Researcher: The target is the PKHD-type hydroxylase Neut_0373 from Nitrosomonas eutropha: MLLTIDNVLTEEELAAASSLLAESAWVSGLVTAGAQAAKVKNNQQLPEDSPQMAALRGLVLGALNRNALFFTATLPKKIMPPFFNRYSGKTNHYGFHVDNAMRMLPDGVGYVRADVSATLFLSNPQTYDGGELVINDTFGQQSVKLQAGSMVIYPSSSVHQVTPVTHGERIACFMFIQSMVRDPNQRRLLYEMDMALLQLRQNIGETEAVVSLTGTYHNLLRQWAES

The starting design is an 83-residue minibinder: SEFRELLKKFLKYAKKNEDKISKSGRALLKHLISLHKEMGEDAFEDPQIQENIIAMVEFIANSASPKVGKRLKKYEKKMLEVM

Backbone model:
Amino acid sequence: MLLTIDNVLTEEELAAASSLLAESAWVSGLVTAGAQAAKVKNNQQLPEDSPQMAALRGLVLGALNRNALFFTATLPKKIMPPFFNRYSGKTNHYGFHVDNAMRMLPDGVGYVRADVSATLFLSNPQTYDGGELVINDTFGQQSVKLQAGSMVIYPSSSVHQVTPVTHGERIACFMFIQSMVRDPNQRRLLYEMDMALLQLRQNIGETEAVVSLTGTYHNLLRQWAES
Amino acid sequence: SEFRELLKKFLKYAKKNEDKISKSGRALLKHLISLHKEMGEDAFEDPQIQENIIAMVEFIANSASPKVGKRLKKYEKKMLEVM
Repeated sequence: MLLTIDNVLTEEELAAASSLLAESAWVSGLVTAGAQAAKVKNNQQLPEDSPQMAALRGLVLGALNRNALFFTATLPKKIMPPFFNRYSGKTNHYGFHVDNAMRMLPDGVGYVRADVSATLFLSNPQTYDGGELVINDTFGQQSVKLQAGSMVIYPSSSVHQVTPVTHGERIACFMFIQSMVRDPNQRRLLYEMDMALLQLRQNIGETEAVVSLTGTYHNLLRQWAES
Repeated sequence: SEFRELLKKFLKYAKKNEDKISKSGRALLKHLISLHKEMGEDAFEDPQIQENIIAMVEFIANSASPKVGKRLKKYEKKMLEVM
């Protein structure tokens, strides 16, 4: 399921993130690339030991903690600590690749299975050329270039690229989510059911039928979720 | 909550001395002031929210002049003790 989530960051959060990133040093993006991705990856990343990293992660994860659409769409069990990348100048693209299925946590203790990938856009799309996130899905290629503070989520199994940035600078936050529900079809069904229930509650309130269907949603979630 | 009251004291002192804090530290300070005003009391009891706030508090304290930073770190230490 490919889904866009608008306004994940407030204007103040985006301003704070931008100010932190403007003071940051950047290194080769190859520090997080697997062997196959390394052949096509040509960008920069915020170093793990950057003074800004913990504050940036706290800001982004705080915004996600209050985002009901992010929660219902991804059903997160574990979230890999977010990374920050930059595309500009000679380090301006990331060719077609698939993300590694298992990601080691930064502290070296354990792994996160990459079920859902997310890109939070941090640059205003009017300030750079190219830099589209192109994702292969079941219906063909989707091209995504969002407003700063908006996020796209997509299956980590998807082949994707970032097209060359030919002018300006593209800064984004990316992360991997291990879902409670491994099966992408079951996640989509739960998401669609929850969204339909939300609409029913808004239109007709907590009727007996809405209460019963809410119970069915939770029982399906209990059946399909892994702890 | 004690965490929220300590955060309030941190923010008040930081605001009074914002000219001694870096530009990015001031941007985070503005965000945390807004967050403290807008979030409900129950949110400040959530350990994950507390950790996210502490990361920003630590950056602000480290970005300040030595004298102001030392005072801000005293508030941060007290906040850590009540988490």

Where does it sit?

Modeller: Its second and third helices lie against a helical patch of the target. On binder helix 2, S24, A27, L28, H31 and S34 follow the target stretch from E12 to E23. On helix 3, N52, A55 and M56 meet target G58, A54 and A55 respectively, while F59 nestles among target L20, P51, Q52 and A55. Every structure and binding effect here is a computed prediction, not a measurement.

Researcher: What does L28V+N52S do to the binder?

Modeller: Predicted affinity falls sharply, so the starting design remains the reference, the best so far. Binder L28 rests on target L20 and binder N52 on target G58, but the mutant cannot be placed reliably at all. Shortening both side chains may remove support from both helices, though neither swap can be blamed alone.

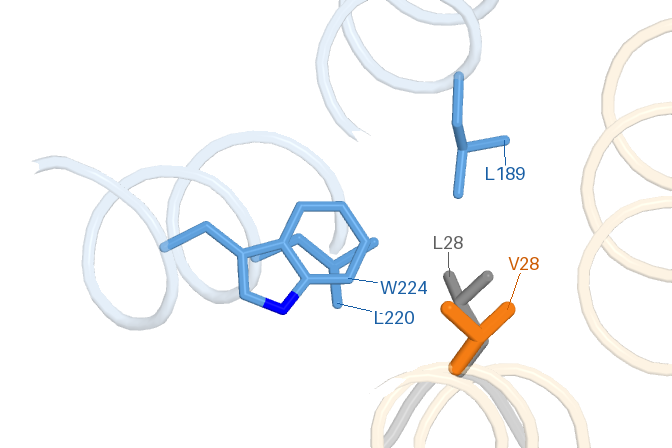
L28V, with the old binder overlaid on the new pose, shows the old side chain in gray, the new in orange and target L189, L220 and W224 in blue. Only one of the repeated predictions is pictured each time, with dashes for its possible hydrogen bonds; the discussion ignores those that don't recur across predictions.

Researcher: How about E51Q+A55P?

Modeller: Predicted affinity rises greatly, and this mutant becomes the reference. Binder position 51 has no lasting target contact either way, and P55 touches target A54 as alanine does. Elsewhere, binder L35 and M39 come to lie against target R66. Proline's restricted backbone or the loss of a negative charge might adjust the fit, but their effects cannot be separated.

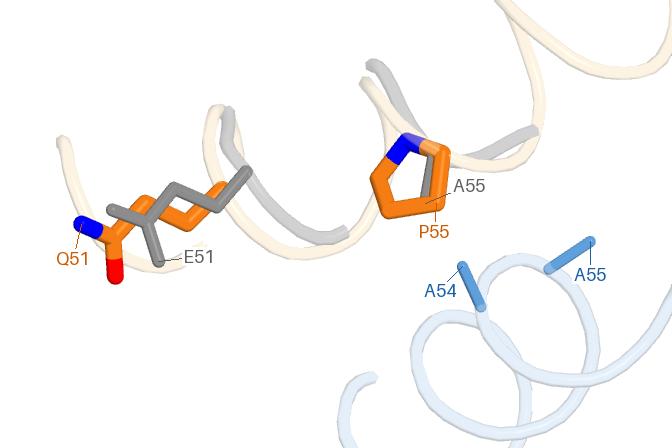
E51Q+A55P is shown with target A54 and A55.

Researcher: And L35Q, on helix 2?

Modeller: Predicted affinity rises, and Q35 is carried forward. Glutamine gives up leucine's contact with target R66 without finding a steady partner, and binder M39 leaves that arginine too. A polar side chain may suit a partly exposed position, but the contacts themselves don't explain the gain.

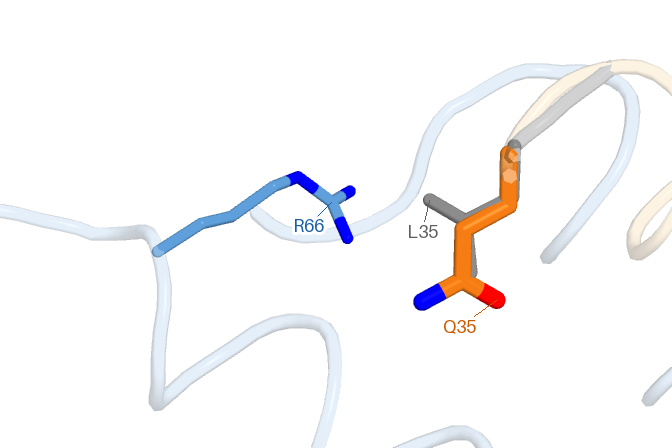
L35Q is shown with target R66.

Researcher: What happens with S24A+F59Y?

Modeller: Predicted affinity is essentially unchanged, so neither swap is kept. Binder A24 still sits against target S19 and L20 and, lacking a hydroxyl, hydrogen-bonds to target E23 through its backbone. Binder Y59 retains phenylalanine's packing and adds a hydrogen bond to the same glutamate, with no net benefit from the pair.

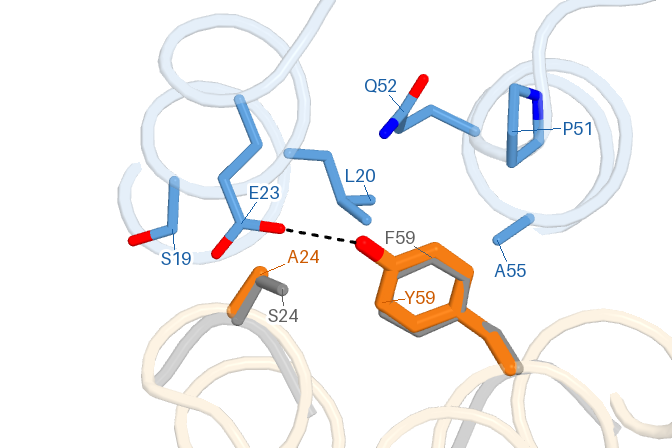
S24A+F59Y is shown with target S19, L20, E23, P51, Q52 and A55.

Researcher: What about I49E, on helix 3?

Modeller: There is a slight rise in predicted affinity, and E49 joins the reference. Both side chains only graze target N65, while binder S24 gains hydrogen bonds to the side chain and backbone of target S19. Glutamate may be more comfortable than isoleucine at this polar edge, although it makes no new contact itself.

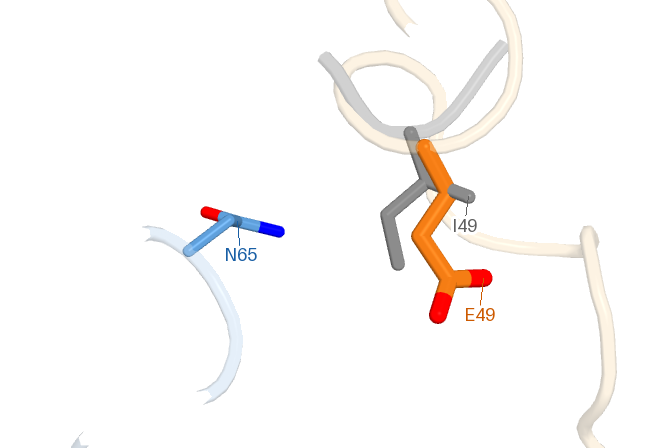
I49E is shown with target N65.

Researcher: And N52Y+M56L, on the same helix?

Modeller: Predicted affinity rises, and both swaps are kept. Binder N52 by now lies over target G58, L61 and G62, and tyrosine extends that coverage to N65. Binder L56 keeps methionine's contacts with target A55 and L59 and adds G58. Glycines leave a helix surface open, which plausibly suits a broad ring. Binder E49 also engages now, with a hydrogen bond to target N65 and both packing and a salt bridge with target R66.

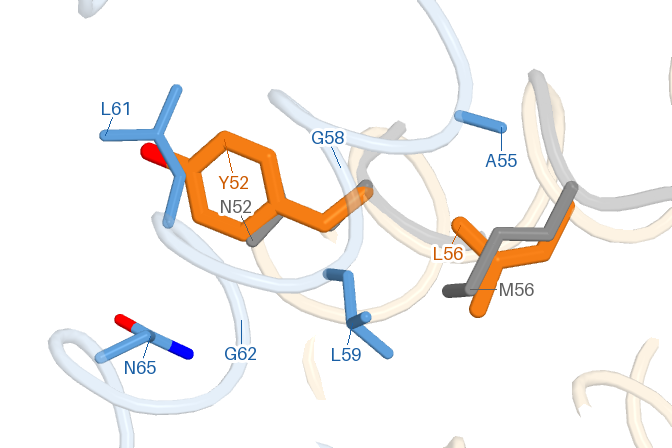
N52Y+M56L is shown with target A55, G58, L59, L61, G62 and N65.

Researcher: What does Q35F do?

Modeller: It makes predicted affinity fall, so Q35 stays. Phenylalanine presses against target R66, which glutamine only brushes in the reference. Binder L28 gains contact with target L59, but binder E49 stops packing against the arginine. The ring may be competing with a more suitable partner.

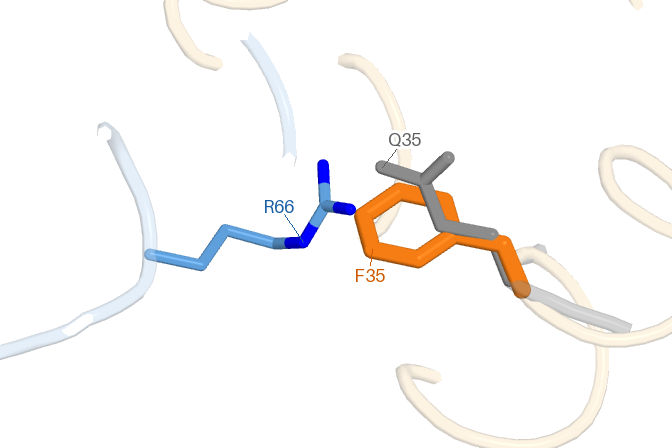
Q35F is shown with target R66.

Researcher: How does H31N+E49K fare?

Modeller: Predicted affinity falls, and the reference stands. Binder H31 spans target E12, E13 and L59, whereas asparagine reaches only the glutamates. Binder K49 loses the bonds to target N65 and R66 and puts a positive charge beside that arginine. Repulsion is a likely cost, but the swap at 31 may contribute too.

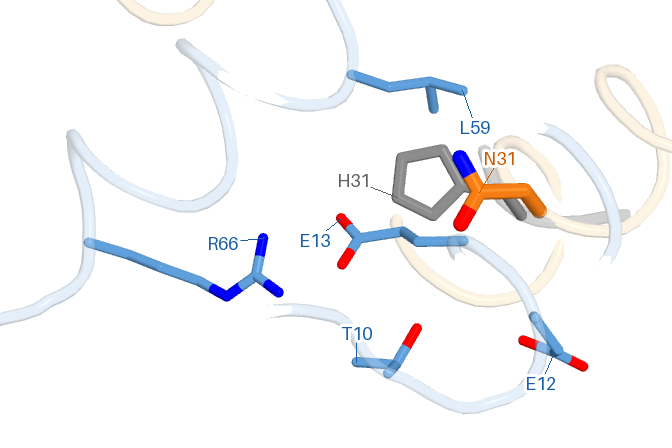
H31N is shown with target T10, E12, E13, L59 and R66.

Researcher: And H31L+D46H?

Modeller: This mutant's predicted affinity falls too, and it is dropped. Binder L31 touches the same three target residues as histidine, but in the binder's loop, H46 loses aspartate's hydrogen bond to target N65. Binder S24, L28 and K30 each lose some packing, despite new contacts elsewhere. Either the missing loop bond or a shift of helix 2 could be responsible.

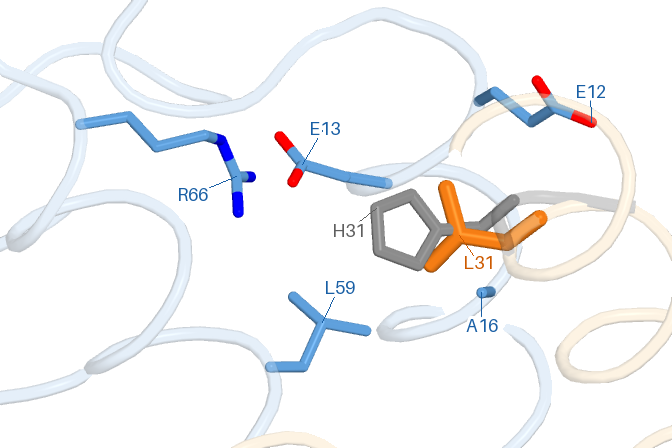
H31L is shown with target E12, E13, A16, L59 and R66.

Researcher: What comes of A27F+Q35D?

Modeller: A fall in predicted affinity, so neither is adopted. Binder A27 touches only target A16, while phenylalanine spreads to A15 and S19. Binder D35 forms a salt bridge with target R66 but sits near the negative target E13, and binder E49 loses its hydrogen bond to target N65. Crowding or repulsion may outweigh the added contacts.

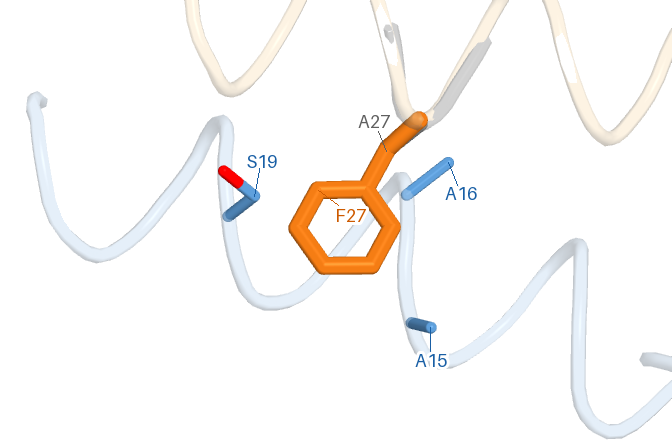
A27F is shown with target A15, A16 and S19.

Researcher: What about Y52S alone?

Modeller: Predicted affinity falls, and Y52 is retained. Serine scarcely reaches target G58 and G62, where tyrosine covers both along with L61 and N65. The hydrogen bond from binder E49 to target N65 also disappears. This single swap supports the idea that the glycine patch favors a large side chain.

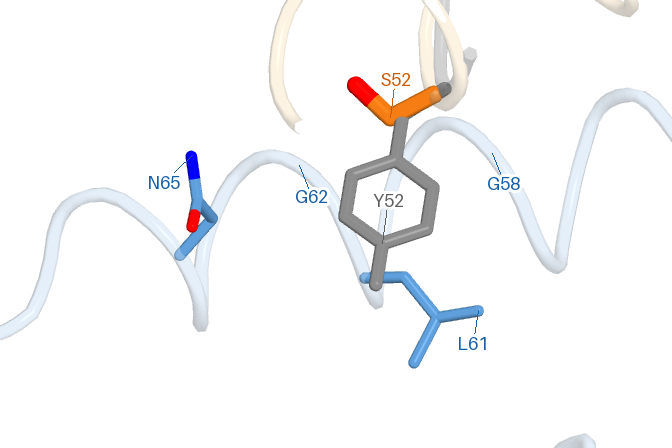
Y52S is shown with target G58, L61, G62 and N65.

Researcher: And H31Y?

Modeller: With tyrosine there, predicted affinity falls, so H31 remains. Binder Y31 keeps histidine's three partners and adds a hydrogen bond to target E13. However, binder A27 and L28 both lose target A16, and binder K30 loses target E12. The bigger ring may disturb how the rest of helix 2 lies.

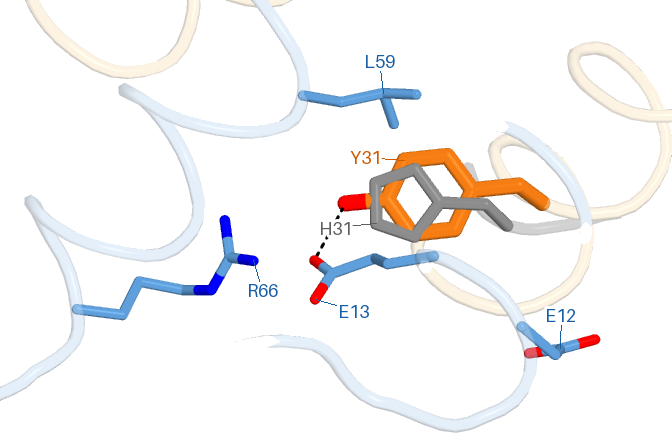
H31Y is shown with target E12, E13, L59 and R66.

Researcher: What does the combination H31Y+Y52F give?

Modeller: Predicted affinity again falls below that of the reference, which is kept. Binder Y31 makes the same extra bond, with the same packing losses along helix 2. Binder F52 holds target L61, G62 and N65 but loses G58. Since H31Y is unfavorable alone, this says little about the hydroxyl at 52.

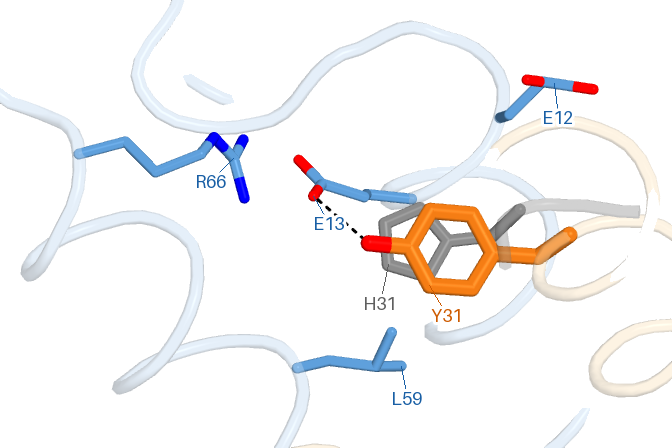
H31Y, from the double mutant, is shown with target E12, E13, L59 and R66.

Researcher: How about Q35L+F59Y?

Modeller: Predicted affinity stays about level, and the reference is unchanged. Binder L35 leans on target R66 more fully than glutamine, and binder Y59 adds a hydrogen bond to target E23 while preserving the ring's packing. Meanwhile binder S24 loses its bonds to target S19, and binder H31 leaves target E12. Gains and losses may cancel.

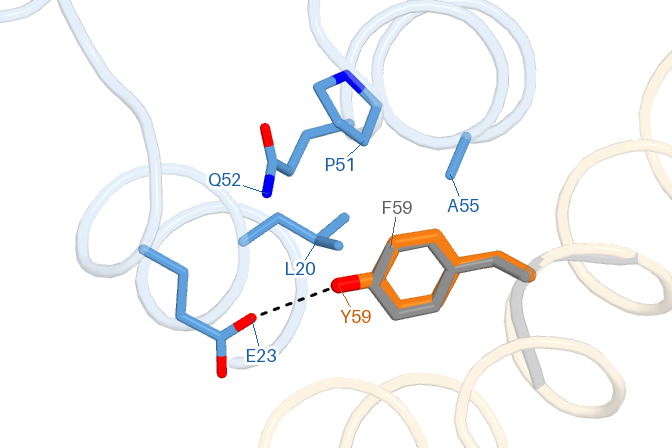
F59Y is shown with target L20, E23, P51, Q52 and A55.

Researcher: And K23W, on helix 2?

Modeller: Predicted affinity falls, so the lysine stays. Binder K23 just skims target S19, and tryptophan manages only glancing contact with target S19 and E23. Neighboring binder S24 loses both hydrogen bonds to target S19, suggesting that the bulk unsettles them without finding a pocket of its own.

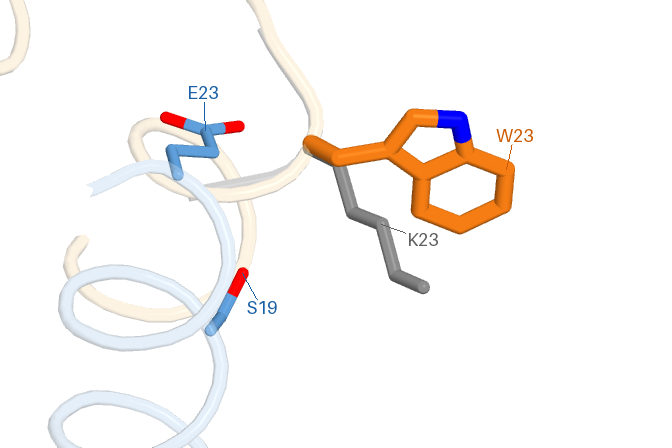
K23W is shown with target S19 and E23.

Researcher: What happens with E38K+L56M?

Modeller: Predicted affinity hardly moves, and the mutant is not taken up. Binder K38 forms a salt bridge with target E12, where glutamate has no steady partner. Binder M56 keeps target A55 and L59 but loses G58. The swaps may offset each other, or both may matter little.

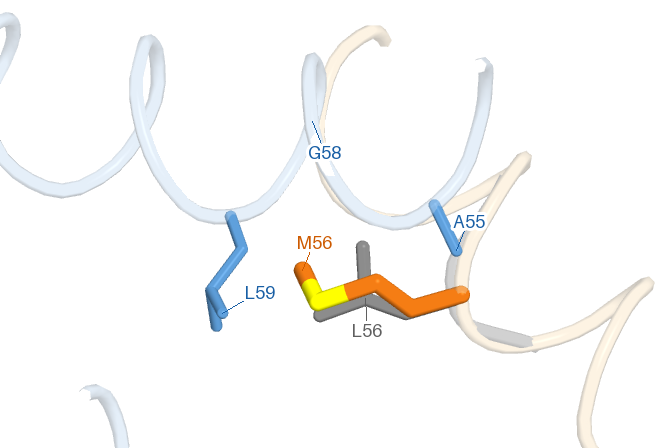
L56M is shown with target A55, G58 and L59.

Researcher: Which design is best overall?

Modeller: The one carrying L35Q+I49E+E51Q+N52Y+A55P+M56L. Its predicted affinity is far above the starting design's, and its interface is modelled with confidence. Its sequence is: SEFRELLKKFLKYAKKNEDKISKSGRALLKHLISQHKEMGEDAFEDPQEQQYIIPLVEFIANSASPKVGKRLKKYEKKMLEVM

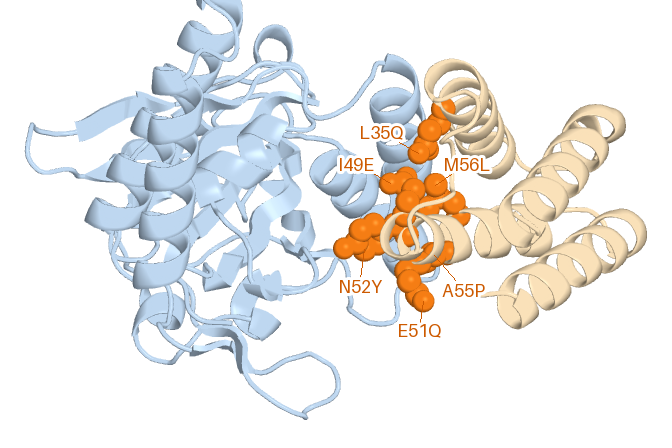
The whole final complex shows the target in pale blue and the binder in pale orange, with side chains that differ from the start as orange spheres.

Researcher: So what does this target want from a binder?

Modeller: The predictions favor a nonpolar center with polar edges. On binder helix 3, that means a large ring at 52 over target G58 and G62, an aliphatic residue at 56 against target A55 and L59, and an aromatic at 59 against target L20. Binder Q51 and P55 bring the largest predicted gain, but only the pair can be credited. At the edge, acidic binder D46 and E49 suit target N65, with E49 also pairing with target R66.

On binder helix 2, they favor small residues at 24 and 27 beside target S19 and A16, leucine at 28 against target A16 and L20, histidine at 31 across target E12, E13 and L59, and, more tentatively, glutamine at 35.

Single swaps argue against serine at binder position 52, tryptophan at 23, tyrosine at 31 and phenylalanine at 35. Paired swaps also caution against placing like charges near target R66 or E13. An extra hydrogen bond or salt bridge need not raise predicted affinity, especially when existing contacts are lost along the way.